The target was an ABC transporter from Bacillota, possibly only one domain of it, and the binder was a nanobody.

Target sequence: MSASCIYQLAEVCYRYQAAKSALDSVDLTVQAGEKIVLLGPNGSGKSTLQKILAGLIFATAGTVSAFGVNLTAAAMRDKSFAAVFRQKIGFVFQNSDVQIFCTSVLDEIMFGPLAMGLSFPEAKKRAEELLEYTGIRPLADCPPHHLSGGEKKKVAIAAILAVNPAVLILDEPTNGLDPKSQRWVIDAISELNQRGKTIIVATHHLELLPELADRVVVFGENHRILADGRHQSILADRELLLAANLIDPRYHVHLHGQDGHVHIHKEE

Starting nanobody: EVQLVESGGGLVQTGDSLRLSCAASGSTFADLGVAWFRQAPGKQRELVARVIFENQTEYADFAKVRFTISRDTAKQTVYLQMSSLRPEDTAVYYCAVVEKNTLYWGQGTQVTVSS

The predicted pose of the binder on its target:
Amino acid sequence: MSASCIYQLAEVCYRYQAAKSALDSVDLTVQAGEKIVLLGPNGSGKSTLQKILAGLIFATAGTVSAFGVNLTAAAMRDKSFAAVFRQKIGFVFQNSDVQIFCTSVLDEIMFGPLAMGLSFPEAKKRAEELLEYTGIRPLADCPPHHLSGGEKKKVAIAAILAVNPAVLILDEPTNGLDPKSQRWVIDAISELNQRGKTIIVATHHLELLPELADRVVVFGENHRILADGRHQSILADRELLLAANLIDPRYHVHLHGQDGHVHIHKEE
Amino acid sequence: EVQLVESGGGLVQTGDSLRLSCAASGSTFADLGVAWFRQAPGKQRELVARVIFENQTEYADFAKVRFTISRDTAKQTVYLQMSSLRPEDTAVYYCAVVEKNTLYWGQGTQVTVSS
Repeated sequence: MSASCIYQLAEVCYRYQAAKSALDSVDLTVQAGEKIVLLGPNGSGKSTLQKILAGLIFATAGTVSAFGVNLTAAAMRDKSFAAVFRQKIGFVFQNSDVQIFCTSVLDEIMFGPLAMGLSFPEAKKRAEELLEYTGIRPLADCPPHHLSGGEKKKVAIAAILAVNPAVLILDEPTNGLDPKSQRWVIDAISELNQRGKTIIVATHHLELLPELADRVVVFGENHRILADGRHQSILADRELLLAANLIDPRYHVHLHGQDGHVHIHKEE
Repeated sequence: EVQLVESGGGLVQTGDSLRLSCAASGSTFADLGVAWFRQAPGKQRELVARVIFENQTEYADFAKVRFTISRDTAKQTVYLQMSSLRPEDTAVYYCAVVEKNTLYWGQGTQVTVSS
């Protein structure tokens, strides 16, 4: 509900060492409480932008303001500043294995609160509430790396929520999940946004936009923002979707007519 | 298969610094998370620090001021720089990685801090 600006990016560029540009002059403003989808093909710069917003990597040109301060490598070398900033941001990676390490699910969820300085009883109470919220309470004593991909995703989300971040950044959060787990993630994102969280989801799946996005930011293969608007406008723009390499030009697709028919015509 | 070899442990005095190294062999896993654990005599193994992705680091409360985890992806090596060591830091220190749903551990390196 707040309209306050939490991110402001001006002419942001990013180049991996000795490599091609990953972002080319990106301008973006994010208001608190928004639910945004970063849409584009793999390799277009969605994940690079999310890492910049999370303070994991830093723009090679342009400026990034986060929560009213410049987000720079120098700022993040200050451990006090970095600790405060990282508590505001929860990052859910596409591969849950990169962020889950504890020997039990309960310990994984408790780790953040304990690191913040909460007492053991306080951290445990918060973890038990999150185990209930995610529906994985029976798994509390299980090693997390023996769990299904959907269960691991729930553990990762619970662990991030345990420190109560203001912004959730999710990188392809439904990829590789069965339909039930995918539904749970989509519903969790919507519920968290309704509770005031700012949500920034990266995906290349057009079918998810009506449920995930109040606002869609489209990246092209040129690493620039091609469009920024409502999902209805983005989905209706065939030329944009082709330019962003999000649809196959060899097929003529009639999306969901009265009978739900999909007409696929190859060009001759 | 991933193999992990820790080194750099030893006997030190209170207040000393020590740098642990964990060398990995096998294919590149620079995008995988890495962690340090420790196990004191008679206690359960506990997470000390981890690198989740690139430079995102998290520390147990006892480690956040005195220890620094880092990674050199070109050398496939993870480090734990420990400073201001105390007798309660005495433990076997293990590095760990996860690959393809398997948690791999090194054999550990002993750190002993005398008063």

The target site combined loop residues (L56, F93, I100, F101), a strand residue (F91) and helical residues (including K51, D97, Q99, F111, H145 and K152). Numbering runs sequentially along each chain, not by an antibody scheme, and all mutations were in the binder. Every structure and effect on binding described here was computed, not measured.

## Variant 1

With L32V, I52W, F53M and N55F, the binder was predicted to grip the target more loosely than the starting design. In CDR2, I52 had packed against target F93 and Q99, and F53 against target K51 and F93. Tryptophan may have crowded this patch, but no reliable pose emerged to show it.

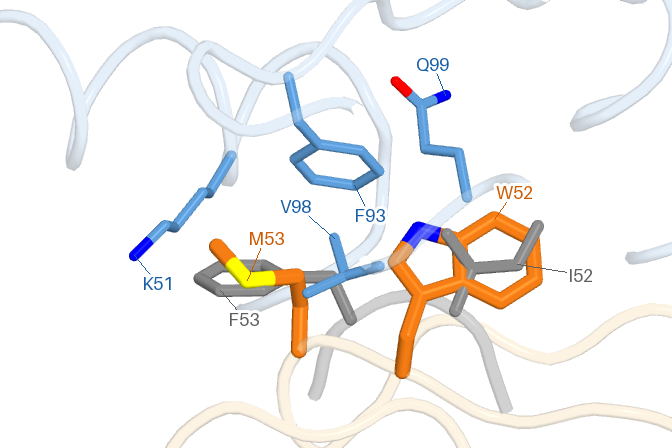
I52W and F53M near target K51, F93, V98 and Q99, with old side chains gray, new ones orange and target residues blue. Dashes in these pictures mark polar contacts in a single prediction; the discussion ignores those that don't recur across predictions.

## Variant 2

With V34L in place, predicted binding was about the same. Both side chains at this CDR1 position only grazed target F101. Elsewhere, binder K64 gained a backbone hydrogen bond to target K79, while binder I52 lost contact with target F93. The starting design was kept.

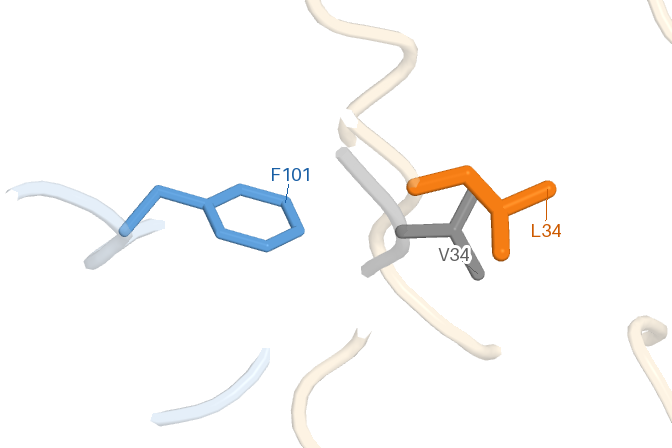
V34L beside target F101.

## Variant 3

The predicted effect of Q56M was stronger binding. In CDR2, glutamine had packed only against target L56, whereas methionine also reached target F91 and F93. A flexible, nonpolar side chain probably suited this hydrophobic patch better than an amide. This became the best design so far.

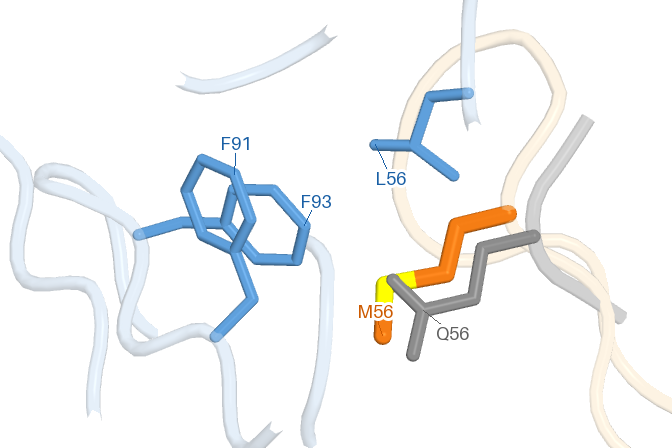
Q56M with target L56, F91 and F93.

## Variant 4

The binder carrying M56Y roughly matched the best design so far in predicted binding. Tyrosine kept the packing against target L56 and F93 but not F91, suggesting that an aromatic ring could serve about as well here. Methionine was retained.

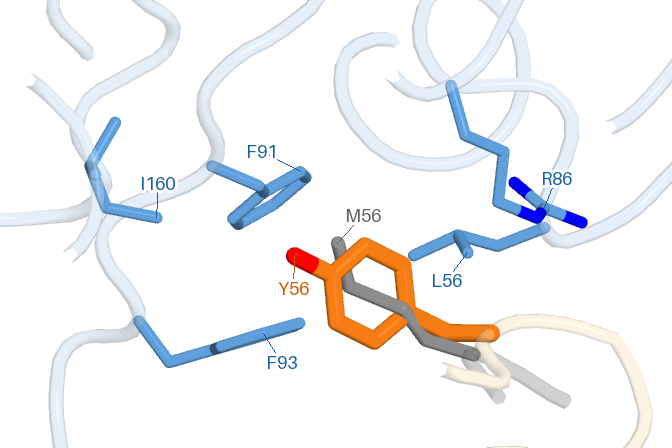
M56Y with target L56, R86, F91, F93 and I160.

## Variant 5

The modelled interaction of the Y59V, V97A and L103Y variant lost strength against the best design so far. Binder L103, in CDR3, had packed against target H145, while the other two positions made only marginal contact. The pose was too uncertain to explain the loss.

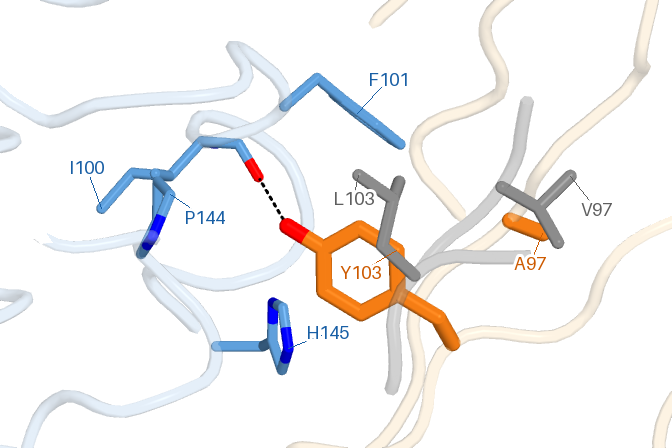
L103Y and V97A near target I100, F101, P144 and H145.

## Variant 6

Owing to F53A, T57S and Y59N together, the complex was predicted to weaken. Alanine removed the ring that had lain against target K51 and F93, whereas binder T57 and Y59 had been peripheral. Lost packing was a plausible cause, though no dependable pose was obtained.

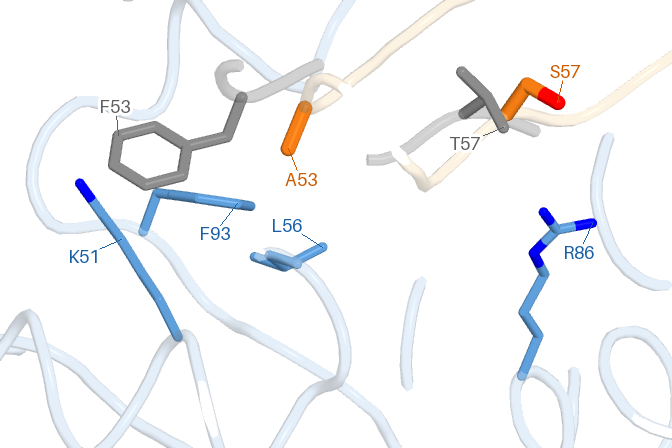
F53A and T57S near target K51, L56, R86 and F93.

## Variant 7

Once R50S, I52V and N101G were made, the binder was expected to hold the target more loosely than the best design so far. In CDR2, R50 had formed a salt bridge with target E108, hydrogen-bonded to the target Q99 backbone and packed against target F111. In CDR3, N101 had hydrogen-bonded to target K152. Shortening three contacting side chains may have removed too much, but the pose was unresolved.

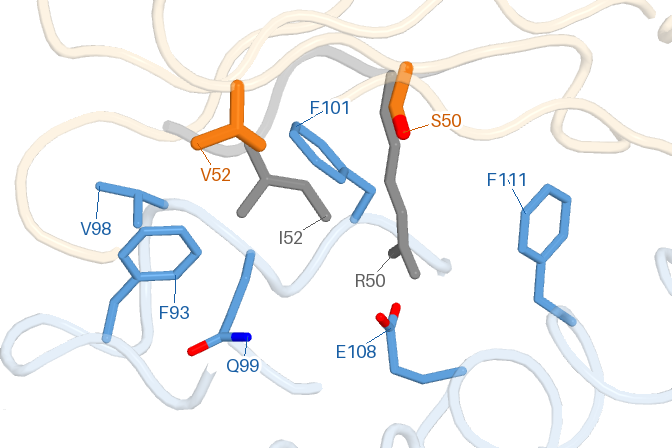
I52V and R50S near target F93, Q99, F101, E108 and F111.

## Variant 8

With D31R, G33R, F53Y and L103A, predicted binding was far worse. Binder G33, in CDR1, had sat close to target V98 and F101, where a long, charged arginine might fit poorly. L103A also shortened the side chain that had met target H145. Without a reliable pose, no single mutation could be blamed.

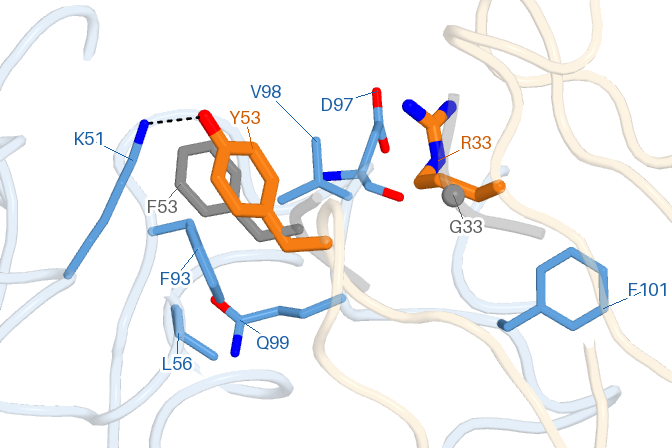
F53Y and G33R near target K51, F93, V98 and F101.

## Variant 9

The computed effect of M56Y, V98N and N101S was stronger binding. In CDR3, V98 had packed against target D97 and F101. Asparagine gave up the F101 contact but hydrogen-bonded to target D97 and the target I100 backbone. Binder S101 kept the bond to target K152 and added a backbone hydrogen bond to target D97.

Binder Y56 packed only against target L56, and binder T68 lost a hydrogen bond to target K79. Since M56Y alone had been neutral, the polar CDR3 pair probably supplied the gain. All three mutations were carried forward.

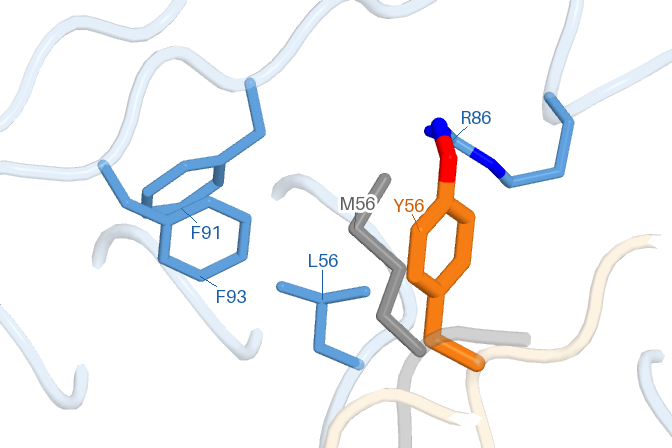
M56Y with target L56, R86, F91 and F93.

## Variant 10

The binder carrying V34A, Y56N, N98A and S101N fell short of the best design so far in predicted binding. Binder N56 still touched target L56, and N101 still bonded to target K152, but the hydrogen bonds to target D97 and I100 disappeared. New packing of binder A98 and L103 against target F101 apparently did not compensate. This supported a role for the polar pair without isolating it.

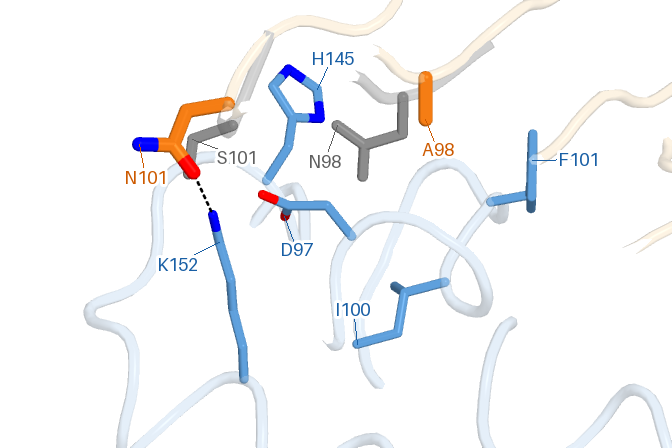
N98A and S101N with target D97, I100, F101, H145 and K152.

## Variant 11

The modelled interaction of the I52M, Y56Q and L103D variant was far weaker than that of the best design so far. Binder I52 had packed against target F93, V98 and Q99, Y56 against target L56, and L103 against target H145. Making the last two polar may have cost nonpolar packing, though no trustworthy pose was available.

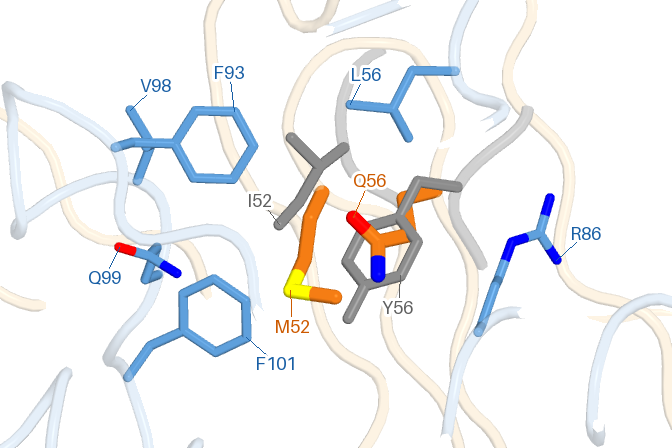
Y56Q and I52M near target L56, F93, V98 and Q99.

## Variant 12

After R50F, the complex was predicted to stay about as stable as before. Phenylalanine gave up the salt bridge to target E108 and the hydrogen bond to the target Q99 backbone, but kept the packing against target F101 and F111. Bulk against these rings therefore seemed to matter more than charge. The mutation was not adopted at this point.

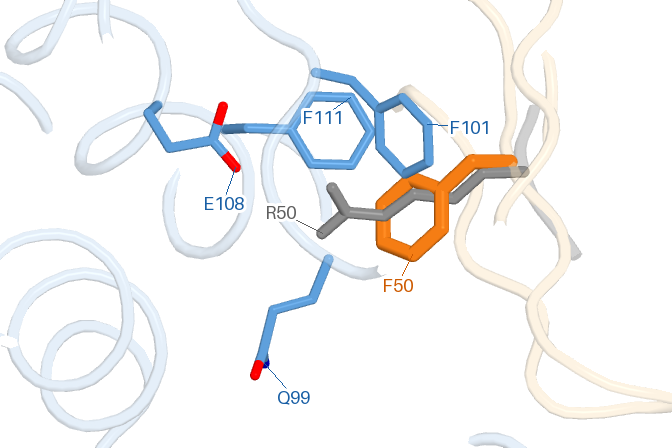
R50F with target Q99, F101, E108 and F111.

## Variant 13

With F53I, A96I and K100G, the binder was predicted to grip about as tightly as the best design so far, which was kept. Binder I53 retained target F93 but lost K51 and L56, and the two CDR3 positions remained marginal. Binder S101 lost its hydrogen bonds. Gains elsewhere may have offset this: binder E54 formed a salt bridge with target K51, Y56 reached target F91, and T68 bonded to target K79.

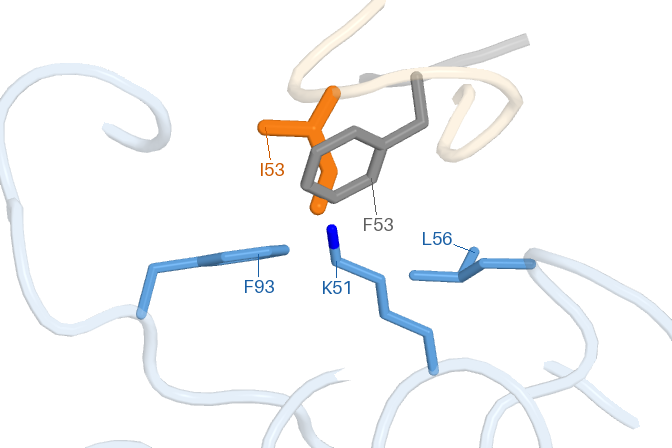
F53I with target K51, L56 and F93.

## Variant 14

With V34L, R50F, F53Y and E58G in place, predicted binding was better. Binder F50 packed against target F101 and F111, and Y53 kept target K51 and F93 but not L56. Binder L34 stayed marginal, and G58 lost the glutamate's faint contact with target F111. Meanwhile, binder I52 gained packing against target F101, and Y56 against target F91.

V34L and R50F had each been neutral alone, so the gain may have come from the other mutations or from the combination seating CDR2 more closely. All four were carried forward.

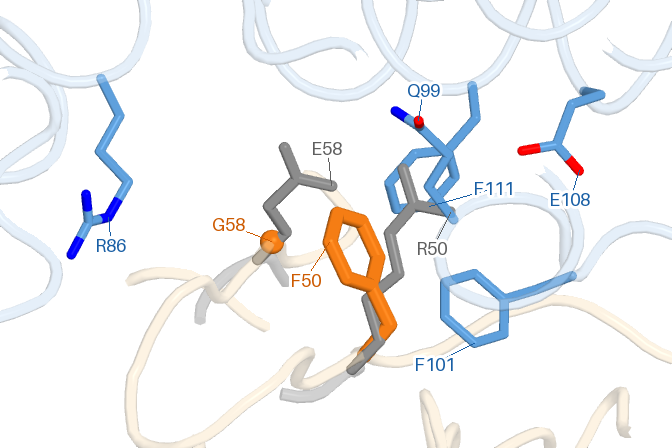
R50F and E58G with target R86, Q99, F101, E108 and F111.

## Variant 15

The expected effect of G33E, Y53W and K100S was much weaker binding. As in variant 8, a charged side chain replaced the glycine beside target V98 and F101. Tryptophan also enlarged the ring facing target K51 and F93. Either could have caused crowding, but no reliable pose was found.

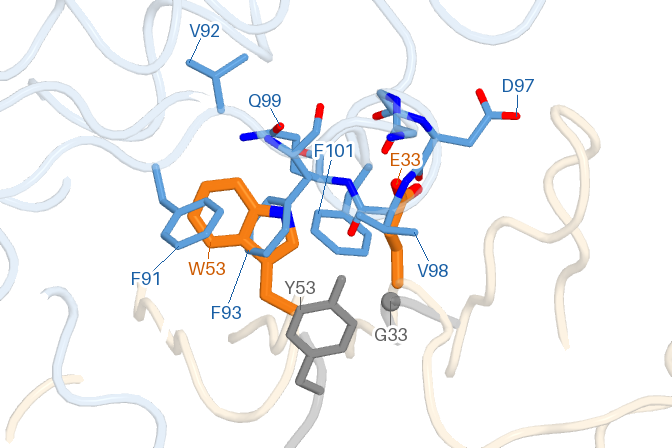
Y53W and G33E, laid onto the earlier design's pose, near target F93, D97, V98, Q99 and F101.

## What the predictions favored

Variant 14 was the best design overall, with a confidently modelled interface and far better predicted binding than the start. It carried V34L, R50F, F53Y, Q56Y, E58G, V98N and N101S.

Final sequence: EVQLVESGGGLVQTGDSLRLSCAASGSTFADLGLAWFRQAPGKQRELVAFVIYENYTGYADFAKVRFTISRDTAKQTVYLQMSSLRPEDTAVYYCAVNEKSTLYWGQGTQVTVSS

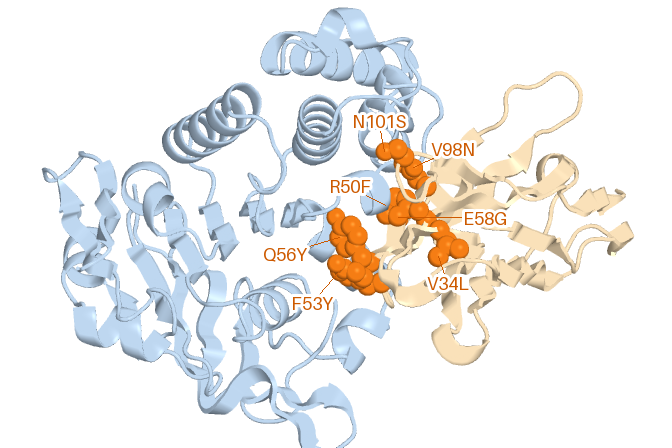
The final complex, with the target pale blue, the binder pale orange and side chains that differ from the start as orange spheres.

The predictions favored a largely hydrophobic CDR2. Binder position 56 suited methionine or tyrosine against target L56, F91 and F93. Position 50 accepted phenylalanine or arginine against target F101 and F111, supported by binder A35, F37 and L47. Position 53 accommodated phenylalanine, tyrosine or isoleucine against target F93. In CDR3, small polar residues were favored, with N98 and S101 hydrogen-bonding to target D97, the I100 backbone and K152.

The predictions argued against placing charged bulk at binder G33, replacing I52 or L103, and putting alanine or tryptophan at position 53. These cautions remained tentative, because each such change was tested only alongside other mutations.